# Reading substitutions in a minibinder against a HIT family protein

The target is a HIT family protein.

Target sequence: MYNHAPEPYDCPFCDVVRGTPRPLPYTQPEDIVLQNELVTAFISSCWWPNNPGHVVIVPNEHFENLYELPVHYGAAIHDVSRVIALTLKTVYSCEGVSTRQHNEPGGGQDVWHYHLQVFPRYVDDNLYMLTPERRTTTPEERRPYAERLRTSLANQQRL

Starting binder: MTAEEIEERREAAKDYIDYLYALSIKGGDAFQEAKRRMKDLMRNDPDPEVRRYAGYVYSMAFH

Every structure and binding outcome here is a model's prediction, not a measurement.

## 1. Position 56

Q: Binder Y56 lies against target D10, C11 and P12 and hydrogen-bonds to D15 and R22. What does Y to N at position 56 do?

A: The variant ranks lower, and the model cannot place it reliably. Asparagine is probably too short to span this patch. The starting design remains the baseline, the best so far.

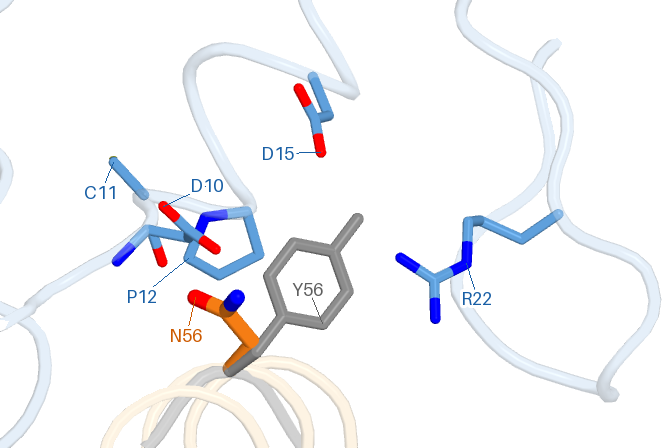
Y to N at position 56, overlaid on the earlier pose near target D15 and R22, with the old side chain gray, the new orange and target residues blue. Here and below, any dashes link polar atoms that lie close in one sampled model; some don't hold up in repeat predictions, and the text doesn't count them.

## 2. Position 31

Q: Binder F31 rests on target C46, R134 and R135. How does F to W at position 31 fare?

A: It ranks about level, so F31 stays. Tryptophan keeps those neighbors and adds a hydrogen bond to target T136, suggesting that either ring serves here.

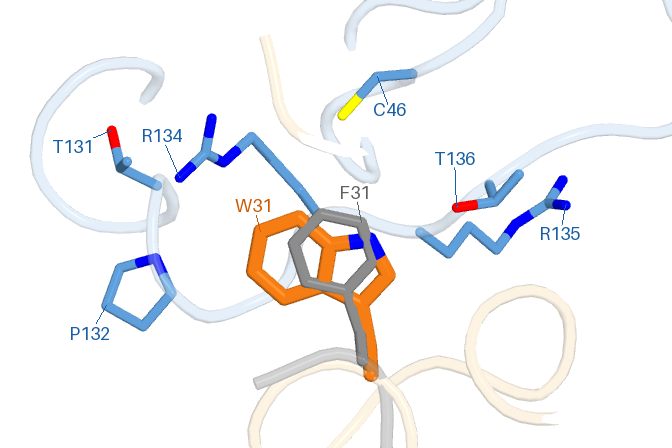
F to W at position 31, beside target C46, R134, R135 and T136.

## 3. Position 42

Q: Binder M42 only grazes target P6. What follows from M to D at position 42?

A: The ranking is essentially unchanged, and M42 is kept. Aspartate finds no lasting partner, though binder I25 now meets target P25. Position 42 seems peripheral.

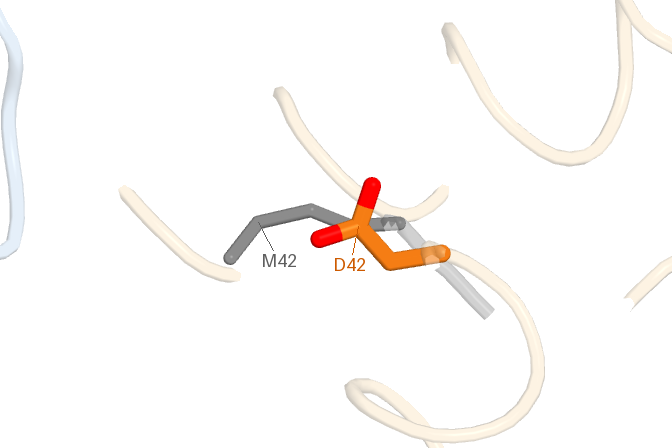
M to D at position 42, with no target residue near enough to draw.

## 4. Positions 25 and 56

Q: Binder I25 touches target T136 and T138, while binder Y56 bonds to target D15 and R22. What about I to K at position 25 with Y to M at position 56?

A: By the model, the pair is less likely to bind, and its placement is uncertain. Methionine cannot reproduce tyrosine's hydrogen bonds, but either substitution could be responsible.

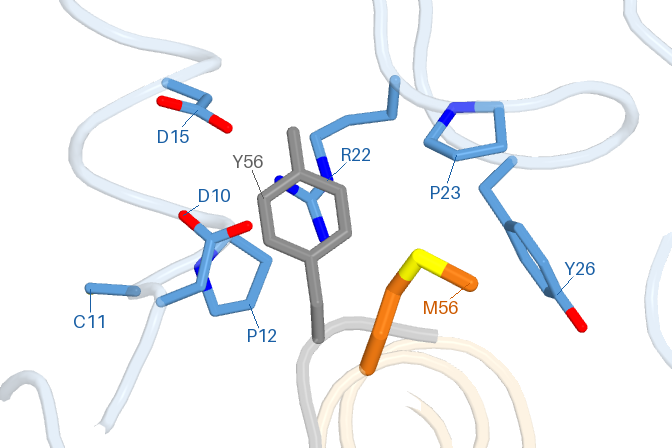
Y to M at position 56, near target D10, P12, D15 and R22.

## 5. Position 35

Q: Binder K35, in the second helix, forms a salt bridge with target D110 and sits near target R134. How does K to H at position 35 compare?

A: It ranks higher and becomes the baseline. H35 only brushes R134, and binder R43 now pairs with D110. Binder H63 gains backbone hydrogen bonds with target S44 and S45, while a few contacts lapse, including binder Y53's bond to target Y26. A mostly neutral histidine probably eases repulsion from R134.

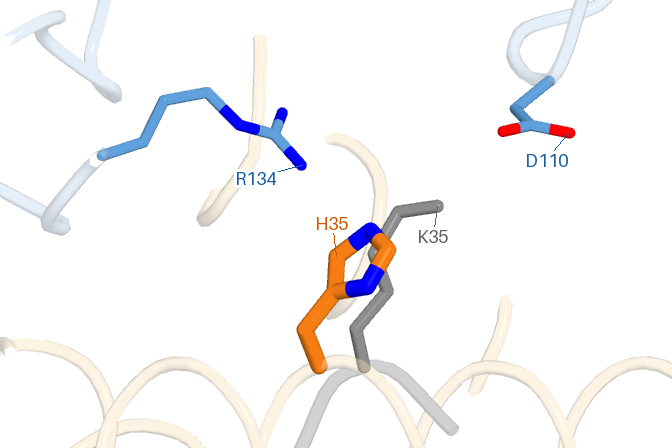
K to H at position 35, with target D110 and R134.

## 6. Position 61

Q: The backbone of binder A61, in the third helix, hydrogen-bonds to target T136. What happens with A to G at position 61?

A: The variant ranks far lower, with no dependable binding arrangement. Glycine has the same backbone groups, but its flexibility may loosen the helix that positions them.

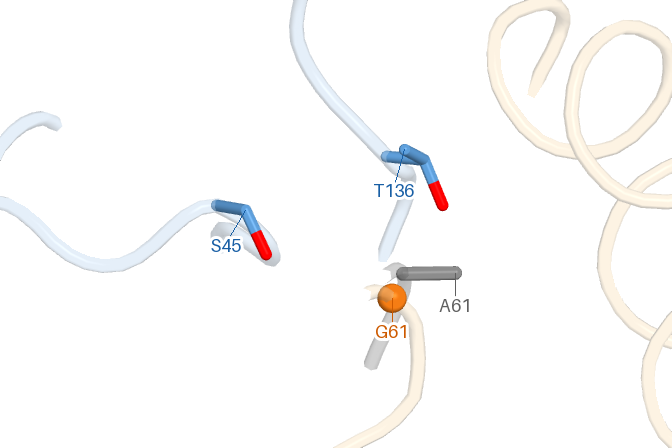
A to G at position 61, with target S45 and T136.

## 7. Position 61

Q: The baseline retains A61 and its bond to target T136. What does A to L at position 61 bring?

A: Predicted binding becomes much less likely, and the model settles on no clear complex. Leucine favors helices, so the likely trouble is bulk where the binder's backbone approaches the target.

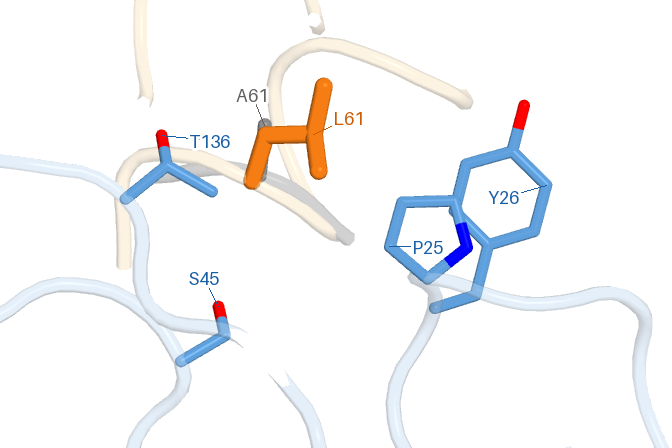
A to L at position 61, among target P25, Y26, S45 and T136.

## 8. Position 39

Q: Binder K39 makes a salt bridge with target D110. Where does K to I at position 39 rank?

A: Far below the baseline. Isoleucine has no stable target contact. Binder R43 also loses D110, and binder H63 loses a bond to target S45, although binder M60 regains target T27. The positive charge probably helps hold the second helix by this acidic loop residue.

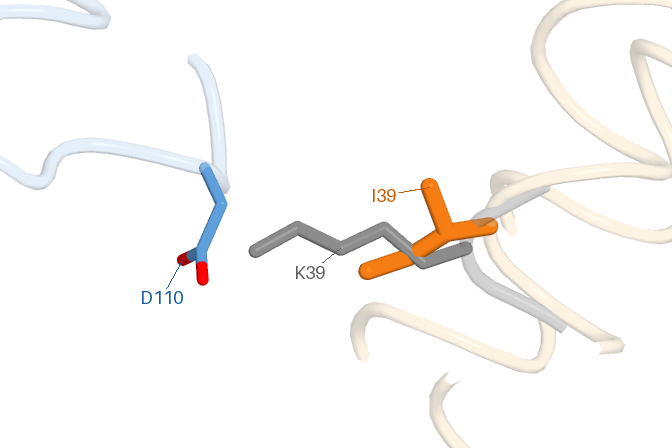
K to I at position 39, with target D110.

## 9. Position 56

Q: Binder Y56 now contacts target D10, P12 and Y26 while bonding to D15 and R22. What is the effect of Y to F at position 56?

A: It ranks much lower and cannot be positioned with confidence. Only the hydroxyl is removed, which suggests that the ring needs a polar tip among these charged neighbors.

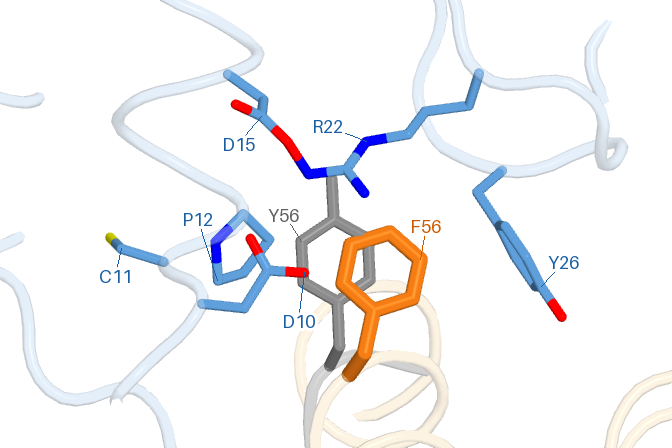
Y to F at position 56, near target P12, D15, R22 and Y26.

## 10. Position 52

Q: Binder R52 lies along target P8 and forms a salt bridge with target D10. How does R to K at position 52 do?

A: The model finds it far less likely to bind and offers no trustworthy placement. The charge is preserved, so arginine's reach and broad hydrogen-bonding head probably matter.

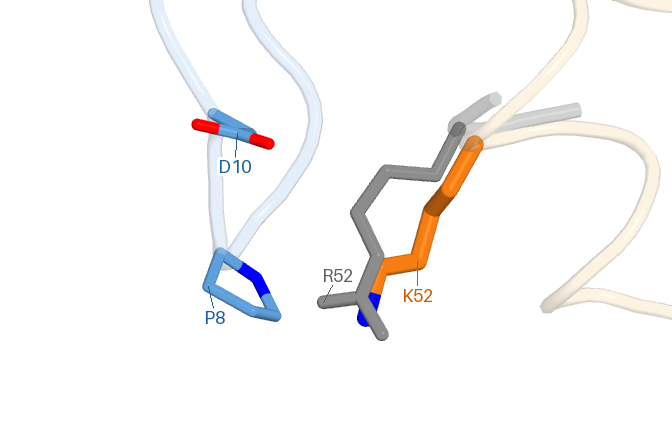
R to K at position 52, with target P8 and D10.

## 11. Positions 43 and 63

Q: Binder R43 pairs with target D110. The binder's terminal H63 touches target F13 and bonds through its backbone to target S44, S45 and C46. What comes of R to L at position 43 with H to Y at position 63?

A: The variant ranks far lower, leaving the bound geometry unresolved. This pair alone cannot show which substitution does the harm.

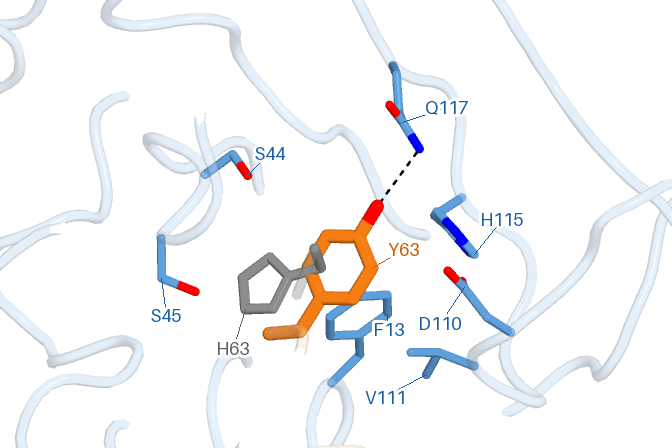
H to Y at position 63 in the paired variant, near target F13, S44, S45 and D110.

## 12. Position 63

Q: With binder R43 retained, what does H to Y at position 63 do beside target F13 and the S44 to C46 loop?

A: It also ranks far lower, again without a reliable placement, so this substitution suffices for a large loss. The bigger ring may keep the binder's end from seating against the loop.

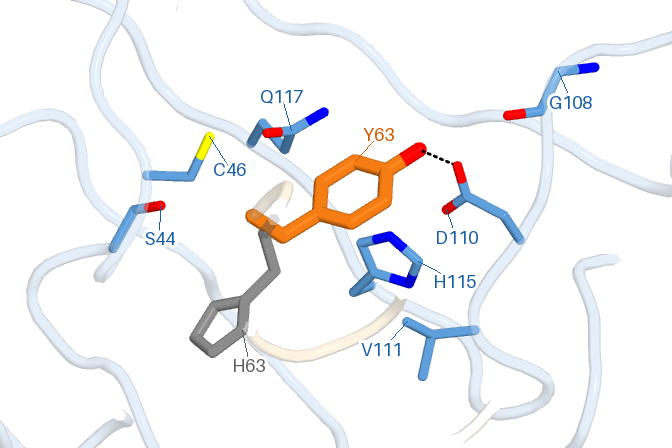
H to Y at position 63 alone, near target S44, C46, H115 and Q117.

## 13. Position 60

Q: Binder M60 sits against target P12, R22 and Y26, its backbone bonded to target S45. What about M to E at position 60?

A: By the model it is more likely to bind, and E60 joins H35 in the baseline. Glutamate keeps the P12, Y26 and S45 contacts, adding a salt bridge with R22 and a hydrogen bond to the backbone of target T27. These polar partners probably explain the gain. Elsewhere, binder H63 rearranges its contacts with S45, and binder R43 releases target D110.

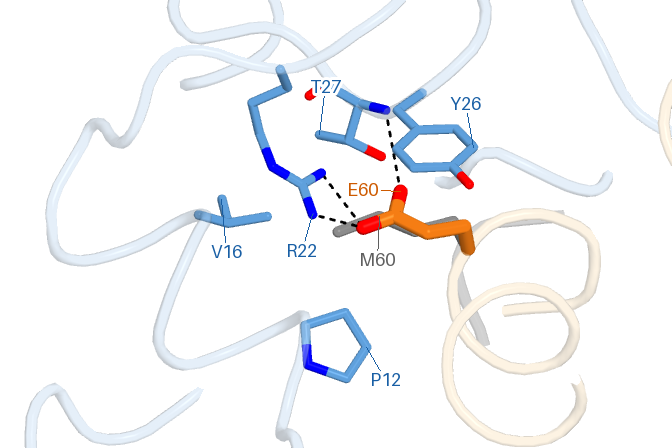
M to E at position 60, among target P12, R22, Y26 and T27.

## 14. Positions 35 and 62

Q: Binder H35 skims target R134, and binder F62 lightly touches target S45, C46, R134 and T136. How does H to S at position 35 with F to I at position 62 fare?

A: The pair ranks higher, and both substitutions enter the baseline. S35 makes no persistent contact, I62 rests on target D110, and binder H63 trades some contacts with target S45 for a backbone-to-backbone bond. This comparison cannot divide the credit.

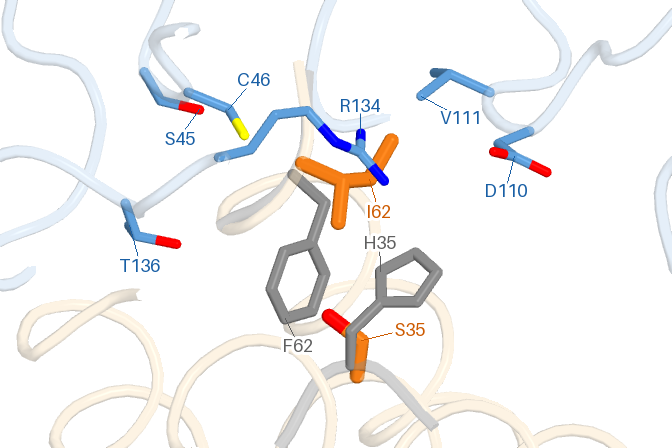
F to I at position 62 and H to S at position 35, with target C46, D110 and R134.

## 15. Position 62

Q: Binder I62 leans on target D110. With binder S35 in place, what does I to F at position 62 do?

A: It ranks lower, so isoleucine itself helps in this setting. The F62 backbone bonds to target R134 and binder E60 gains a bond to target T27, but binder H63 loses backbone bonds to target S45. The smaller isoleucine may let the terminus seat better.

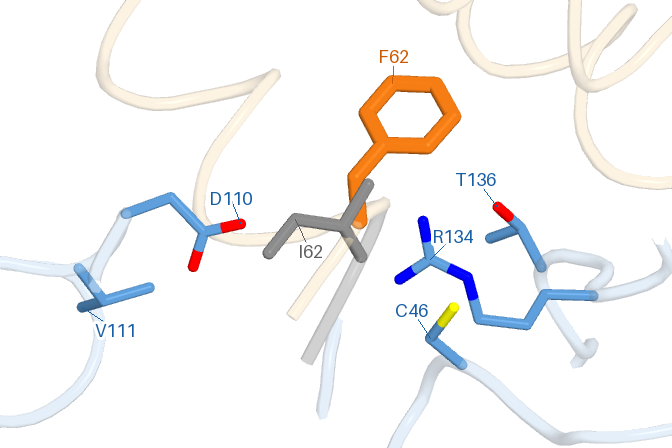
I to F at position 62, near target C46, D110, V111 and R134.

## 16. Position 21

Q: Binder Y21, in the first helix, covers target P25, Y26 and T136. What follows from Y to N at position 21?

A: The model rates binding much less likely. Asparagine reaches only P25, and a new bond from binder E60 to target T27 does not compensate. This surface appears to need a broad side chain.

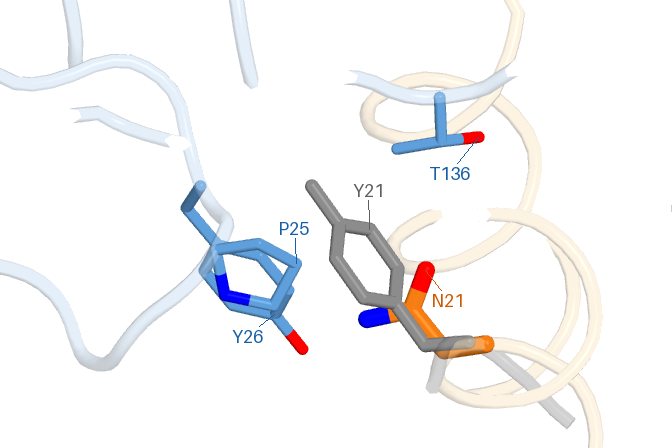
Y to N at position 21, with target P25, Y26 and T136.

## 17. Position 59

Q: Binder S59 nestles against target P12 and V111. Where does S to T at position 59 rank?

A: Below the baseline. Threonine keeps both contacts and binder H63 settles against target S45, but binder I62 leaves target D110. The extra methyl may nudge the end of the helix.

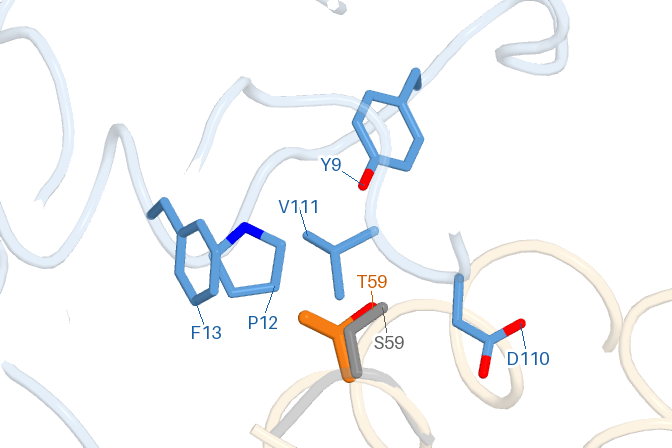
S to T at position 59, near target P12, D110 and V111.

## 18. Position 56

Q: Binder Y56 still touches target D10, P12 and Y26 and bonds to D15 and R22. What happens with Y to R at position 56?

A: The variant ranks lower. Arginine forms salt bridges with D10 and D15 but sits near the positive R22, and binder R52 loses its hold on D10. Repulsion and competition plausibly outweigh the new pairings.

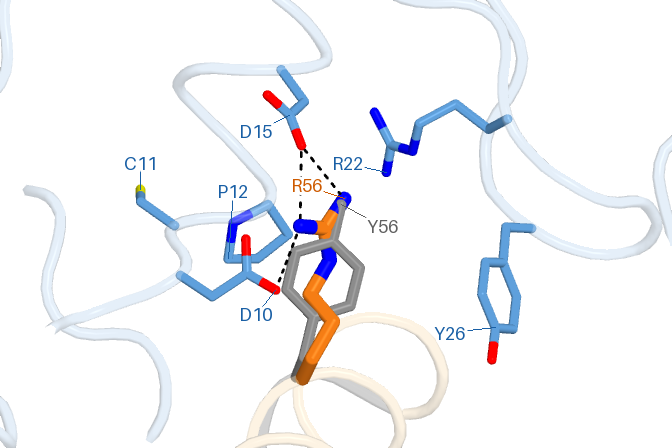
Y to R at position 56, among target D10, P12, D15 and R22.

## 19. Positions 27 and 61

Q: Binder G27, in a loop, just reaches target R134 and R135, while binder A61 bonds to target T136. What about G to Y at position 27 with A to W at position 61?

A: It ranks far lower, with no convincing bound structure. Crowding at position 61 would fit the leucine result, though losing the loop glycine may also contribute.

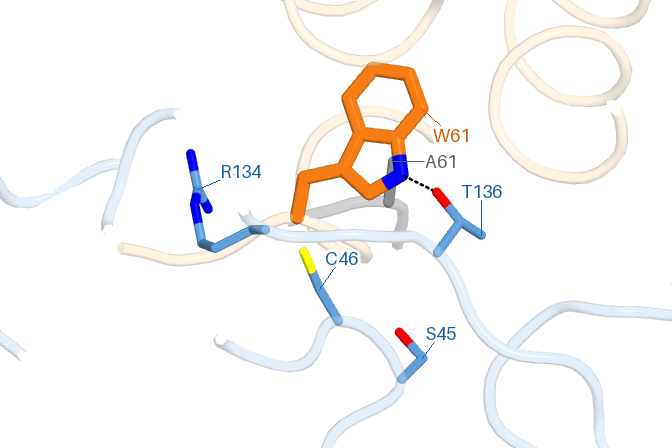
A to W at position 61, near target S45, C46, R134 and T136.

## What this target wants from a binder

The best design is variant 14, which ranks far higher than the start and differs from it by S35, E60 and I62.

Its sequence: MTAEEIEERREAAKDYIDYLYALSIKGGDAFQEASRRMKDLMRNDPDPEVRRYAGYVYSEAIH

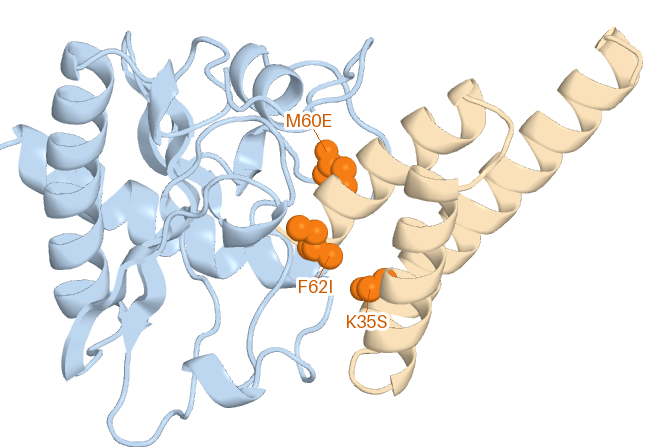
The final complex, with the target pale blue, the binder pale orange and side chains that differ from the start as orange spheres.

The predictions favor a third helix that matches the target's charges. That means arginine at binder position 52 for target D10, tyrosine at 56 for target D15 and R22, and glutamate at 60 for target R22 and the T27 backbone. Around the helix end they favor a close fit: serine at 59, alanine at 61, isoleucine at 62, and histidine at 63 along the target's S44 to C46 loop.

Elsewhere, the model prefers tyrosine at binder position 21 over target P25 and Y26, and accepts either phenylalanine or tryptophan at 31. It favors lysine at 39, near target D110, but an uncharged residue at 35, near target R134.

The predictions argue against extra bulk at binder positions 59 and 61 to 63, glycine at 61, and a short side chain at 21. Even conservative substitutions, such as lysine at 52 or phenylalanine at 56, carry a large predicted cost.